A minibinder against a Clostridium heavy metal-binding domain-containing protein

The starting design is an 86-residue minibinder that lays its second helix, the following loop and its third strand against a heavy metal-binding domain-containing protein from Clostridium. The target sequence may represent just one domain of that protein.

Target sequence: MICAKCGEKLTEEMINSGLCYQCGQNICIQKETEIFNEKLKEEKLQKKKLQEKVLKEQIEHFLMTTGYNFEEYKIIKYNKVICAETVIGTGFFSEFSASLSDFFGVEDEGFASKLDEARSSATYKLIRKAINVNANAILGLDFDYALFSKNIIAVIVNGTAVTVEKL

Starting design: GKTRVFRIPADDMTPDQLRERLRELIREGREIDGADKLVFIIRGNISLDEFLRVLNDVMDLEDIGLRQLERLEQDPKTNEFVVVIN

A model of the two together, with the target as the first chain:
Amino acid sequence: MICAKCGEKLTEEMINSGLCYQCGQNICIQKETEIFNEKLKEEKLQKKKLQEKVLKEQIEHFLMTTGYNFEEYKIIKYNKVICAETVIGTGFFSEFSASLSDFFGVEDEGFASKLDEARSSATYKLIRKAINVNANAILGLDFDYALFSKNIIAVIVNGTAVTVEKL
Amino acid sequence: GKTRVFRIPADDMTPDQLRERLRELIREGREIDGADKLVFIIRGNISLDEFLRVLNDVMDLEDIGLRQLERLEQDPKTNEFVVVIN
């Protein structure tokens, strides 16, 4: 008749648990703490997922143009000139490709898909940079492409982050 | 300026683990060591495409642009990736 944890003699009330009152309370507190910590982890995860969803929706509806204004809006502020980029592999050994025209002249569905994904990724980054400077729109959206190395192309996007207000 | 060289054995790393390791080392080299140039030599069974996805994420999260990316290549003899960030 001793506590399984600390070795103290058990009273008749404690025999069912096999633990003294103090060790039983410590285990209860530990279990409650573990439950609380797991709930806190889940709450943080759900909050992070919600924040990511809200940001994705904001980015998806973010005003962008290659032009210099938006109909029904006036430009209140020119916040910042911003730039973002993504690097991709071409899938070809670059010894056969001396310039960007070699890659863009080839109709290859795999490369075209990678290029589309890279444009989307760079644009996502650009919009995040615009949001970080308190802009709500981008003017003068422009894509550039550069060989970074023999088999790596940089996809670059530029724009002017602005604040616009509906008329 | 000061250069730090990191050799990363990535054979047993997932892409997520490699991403977080690179982020840790960039911060270590810049903030703790005060390095002006970071050199990463990454050995692993990871494709160029997958490595570039990791690198794009790292550059985004650590706010590293193309002007800071001095070198990015795969060594044809060793299949190691060499990344130099200024």

Along the binder's helix, Asp49 forms a salt bridge with target Lys114, and Asp60 forms one with target Arg128 while resting against Lys125. Between them, binder Leu52 meets target Ile88 and Ile152, and binder Asn56 lies on target Thr86 and hydrogen-bonds to the backbone of Val87. In the loop, binder Leu66 makes a backbone hydrogen bond to target Glu85 and nestles among Glu85, Phe148, Ala154 and Ile156. Binder Leu69 and Leu72 also touch target Phe148, with Leu72 reaching Ile152 as well. All structures here are computed, and each change in binding is a model's assessment of the interface, not a measurement.

The first variant carries L69H, and the modelled interface deteriorates sharply. Leucine lies against target Phe148, whereas with histidine the binder cannot be placed reliably. A more polar side chain is probably a poor partner for this aromatic surface. The starting sequence remains the working design.

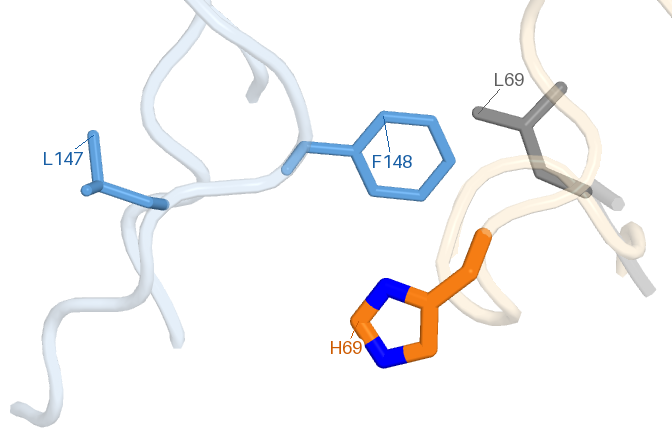
L69H overlaid on the earlier pose, with the old side chain in gray, the new one in orange and target Leu147 and Phe148 in blue. Throughout, dashed lines are the polar contacts of just the one model drawn; the text counts only contacts that most of the models share.

With G65A, the prediction is essentially unchanged. Glycine and alanine alike only graze target Glu85 from the binder's loop, so the added methyl group seems to find little to do. The working design keeps glycine.

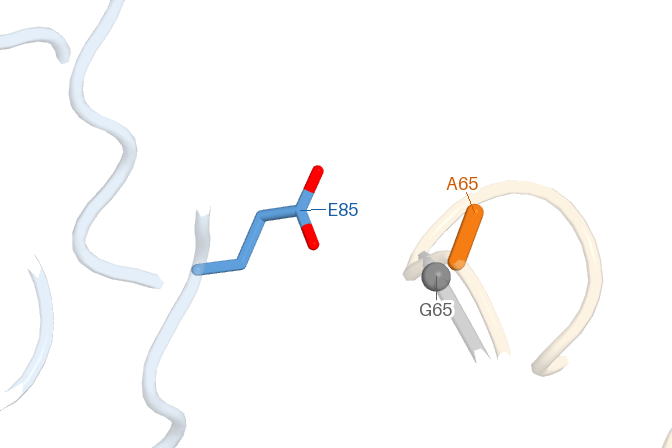
G65A beside target Glu85.

The replacement L72S comes out far behind in the prediction. Leucine on the binder's third strand spans target Phe148 and Ile152, but the serine variant has no dependable placement. A small hydroxyl-bearing side chain presumably leaves this nonpolar patch poorly covered.

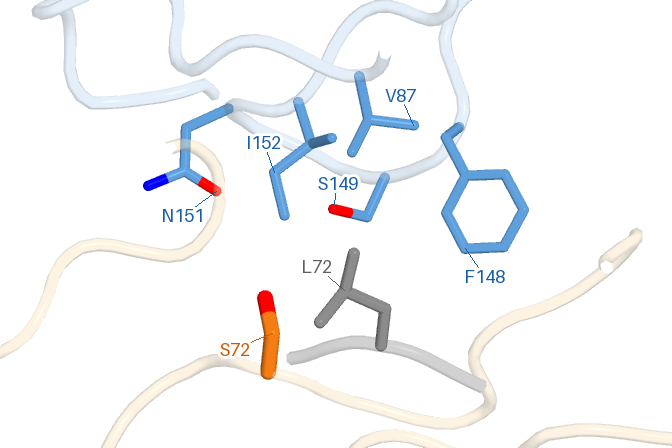
L72S overlaid on the earlier pose, near target Val87, Phe148 and Ile152.

When L66I and L72V are made together, the modelled interface improves. Ile66 retains leucine's partners and backbone hydrogen bond, while the shorter Val72 keeps target Ile152 but loses Phe148. New contacts appear along the helix: binder Leu48 with target Ile152, binder Asn56 with target Val87, and binder Met59 with target Glu85. The reshaped side chains may let the helix settle closer, though neither can be credited alone. Both enter the working design.

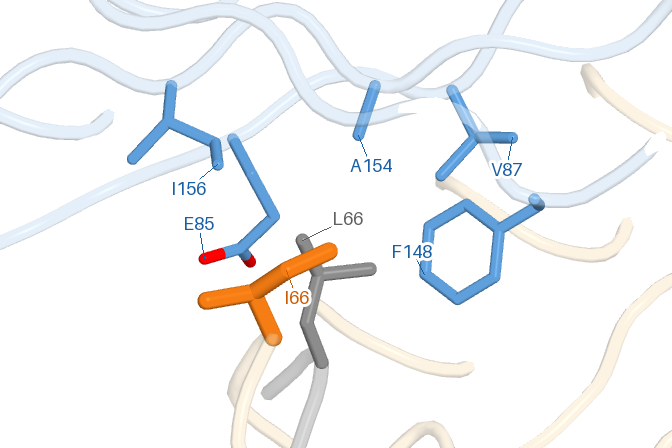
L66I among target Glu85, Val87, Phe148, Ala154 and Ile156.

I66Y comes out ahead of that design in the prediction. Tyrosine preserves the backbone hydrogen bond and the packing against target Glu85 and Ile156, gives up Phe148 and Ala154, and reaches Cys83. Its long aromatic side chain may fit better across this part of the target's strands. The working design now carries Tyr66 and Val72.

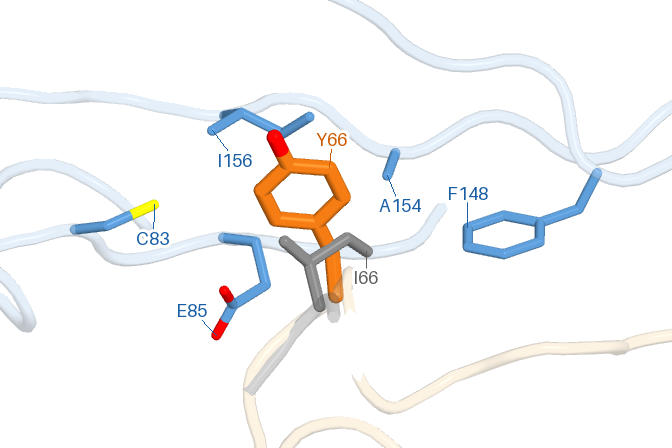
I66Y with target Cys83, Glu85, Phe148, Ala154 and Ile156.

Combining L48E with L52M makes the modelled interface deteriorate severely. Both binder leucines touch target Ile152, and neither successor does. Glu48 instead hydrogen-bonds to the backbone of target Gly91 and meets Phe92, while Met52 lies against target Val87, Ile88 and Phe92. The binder shifts and picks up other contacts, but its Met59 leaves target Glu85 and its Tyr66 leaves target Cys83. The new arrangement apparently fails to repay the lost packing, and both leucines stay.

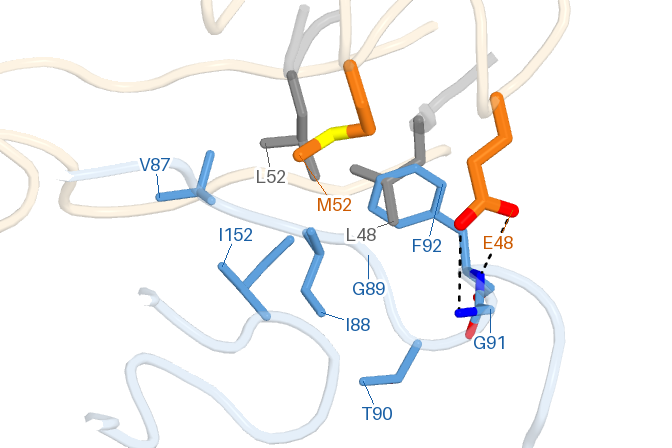
L52M and L48E near target Val87, Ile88, Gly91, Phe92 and Ile152.

D49H falls far behind the working design in the prediction. Aspartate pairs with target Lys114, whereas histidine finds no lasting partner. Being mostly neutral, histidine is unlikely to replace the attraction between a carboxylate and a lysine.

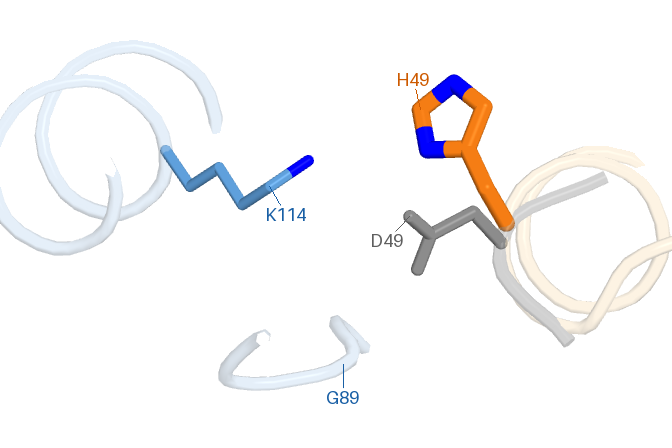
D49H beside target Gly89 and Lys114.

With D49S at the same position, the modelled interface deteriorates greatly. The model no longer settles on a trustworthy arrangement of the two proteins. Serine is small and can hydrogen-bond but carries no charge, which suggests that the missing salt bridge to target Lys114, more than bulk, is the problem it shares with histidine.

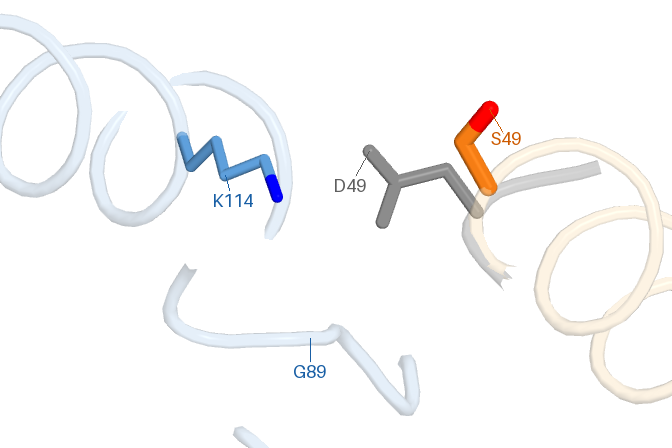
D49S overlaid on the earlier pose, beside target Gly89 and Lys114.

The pair D49E and D63L comes out far behind in the prediction. In the working design, Asp49 bridges to target Lys114 and the loop residue Asp63 only brushes target Lys129; the variant's position on the target is uncertain. Glutamate keeps the charge but is longer, so reach may matter too, although the replacement at position 63 could also be responsible. Both aspartates are retained.

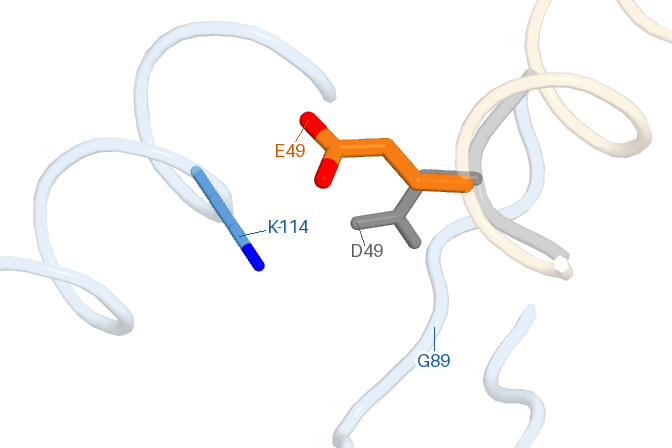
D49E with target Gly89 and Lys114.

Under D60Y and Y66V together, the modelled interface deteriorates. Binder Tyr60 still rests on target Lys125, but a hydrogen bond to Arg128 takes the place of the salt bridge. Binder Val66 keeps the backbone hydrogen bond and touches target Glu85, Phe148 and Ile156, without reaching Cys83. The lost charge pair, the shorter loop side chain or both may account for the decline.

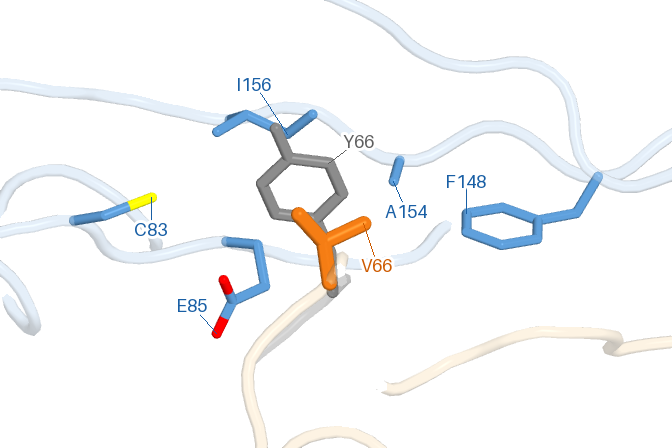
Y66V among target Cys83, Glu85, Phe148, Ala154 and Ile156.

A variant with D60G and Y66P lands far behind in the prediction. No reliable complex emerges, so any explanation rests on chemistry. Glycine cannot pair with target Arg128 and tends to loosen a helix, while proline restricts the loop and lacks an amide hydrogen, which could disrupt the backbone bond to target Glu85.

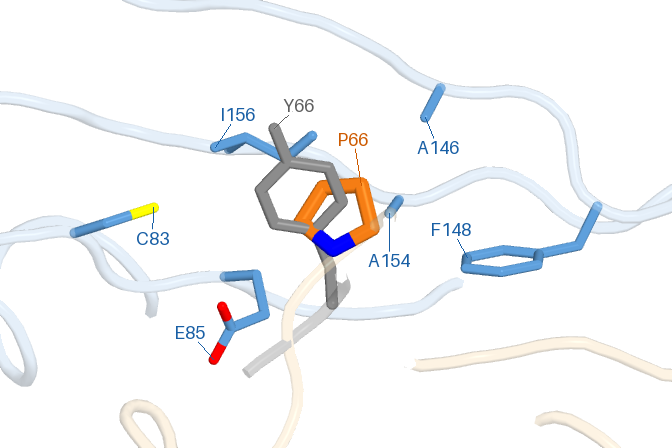
Y66P overlaid on the earlier pose, near target Cys83, Glu85, Phe148 and Ile156.

L48F and Y66F together cause the modelled interface to deteriorate steeply. Binder Phe48 still meets target Ile152. Binder Phe66 lies against target Glu85, Phe148 and Ala154, but loses Cys83, Ile156 and the backbone hydrogen bond. Binder Met59 also parts from Glu85, and a new salt bridge from binder Arg53 to target Glu117 does not compensate. The tyrosine hydroxyl may matter, or the extra bulk at position 48 may disturb the fit; this variant cannot separate the two.

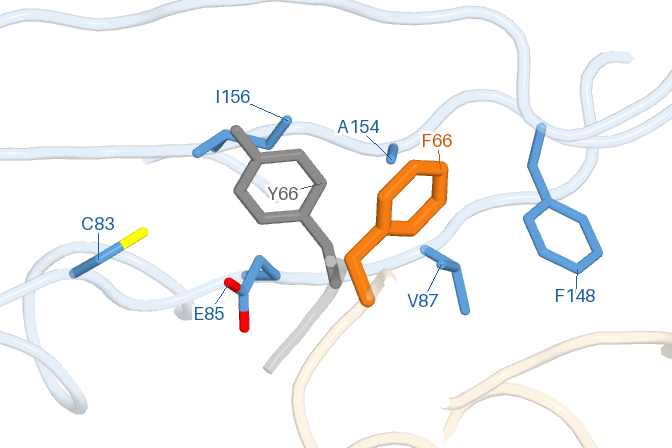
Y66F with target Cys83, Glu85, Val87, Phe148, Ala154 and Ile156.

With L69F and E73K, the design comes out far behind in the prediction. Binder Leu69 had rested on target Phe148 and binder Glu73 had scarcely reached target Ile152, but the variant cannot be positioned with confidence. Phenylalanine may be too large for leucine's place, though the charge reversal on the third strand could also contribute.

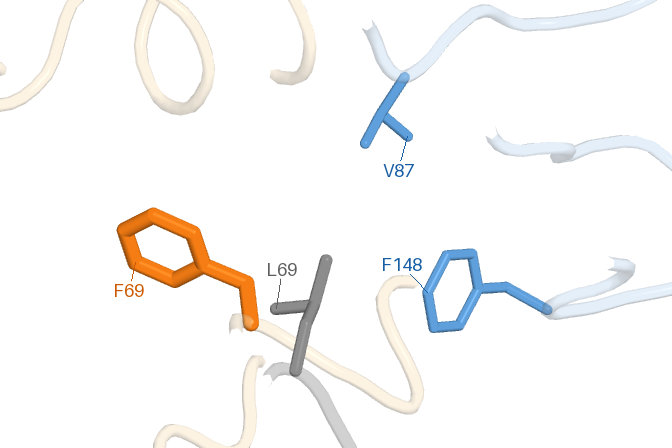
L69F overlaid on the earlier pose, beside target Val87 and Phe148.

For L69I combined with V72A, the modelled interface deteriorates sharply. In the working design both positions touch target Phe148, a contact Val72 has regained alongside Ile152. The variant yields no credible placement, even though both new side chains are nonpolar. Alanine may be too short, or isoleucine's branching near the backbone may suit the loop poorly.

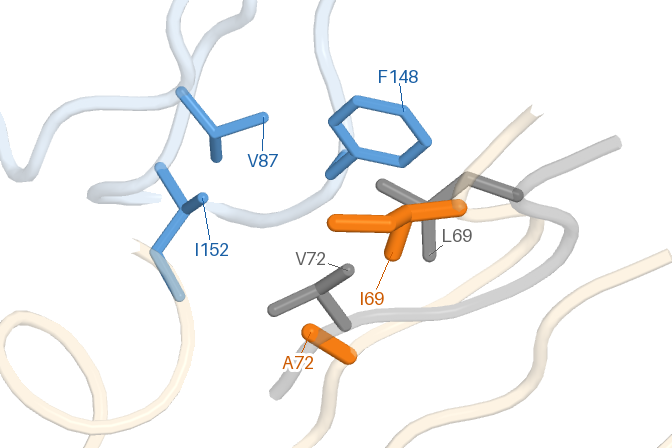
V72A and L69I overlaid on the earlier pose, near target Val87, Phe148 and Ile152.

E70F, on the binder's third strand, comes out far behind in the prediction. Glutamate and phenylalanine each make only glancing contact with target Phe148, so the contacts do not explain the result. The working design keeps Glu70.

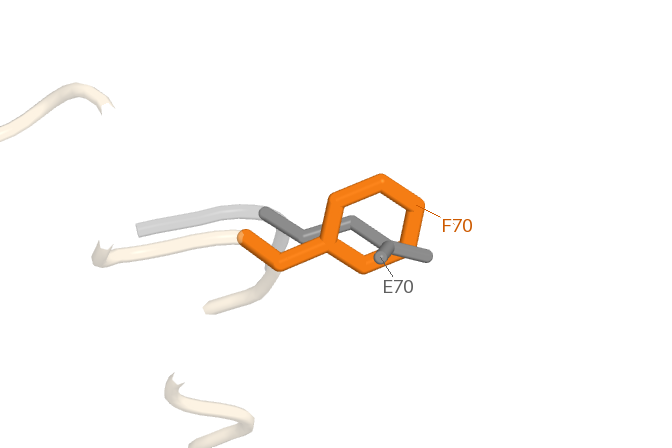
E70F, with no target residue close enough to be drawn.

The best design overall carries L66Y and L72V relative to the starting sequence, and it comes out far ahead of that sequence in the prediction, with a confidently modelled interface.

Final design: GKTRVFRIPADDMTPDQLRERLRELIREGREIDGADKLVFIIRGNISLDEFLRVLNDVMDLEDIGYRQLERVEQDPKTNEFVVVIN

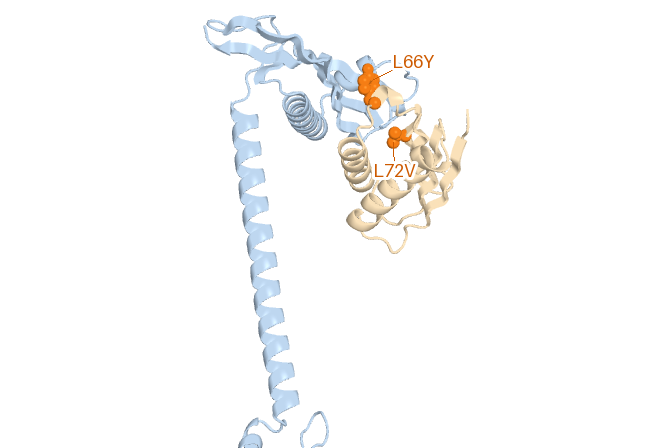
The final complex, with the target in pale blue, the binder in pale orange and the side chains changed by L66Y and L72V as orange spheres.

The predictions favor a binder that covers the target's strands with closely fitted, largely nonpolar side chains. Binder Leu48 and Leu52 sit on target Ile152, with Leu52 also on Ile88, while binder Leu69 and Val72 cover target Phe148. Position 66 does best with tyrosine, which reaches target Cys83 and Ile156 while its backbone bonds to Glu85. Binder Asn56 and Met59 add contacts along target Glu85 to Val87, though neither is tested by replacement.

Beside this patch, the predictions favor aspartate at binder position 49, opposite target Lys114, and probably at position 60, opposite target Arg128, where the evidence comes only from paired replacements. They disfavor removing the charge at 49, polar side chains at 69 or 72, and phenylalanine at 70. The paired variants also caution against treating nonpolar residues as interchangeable at 48, 66, 69 and 72, where size and shape appear to count along with hydrophobicity.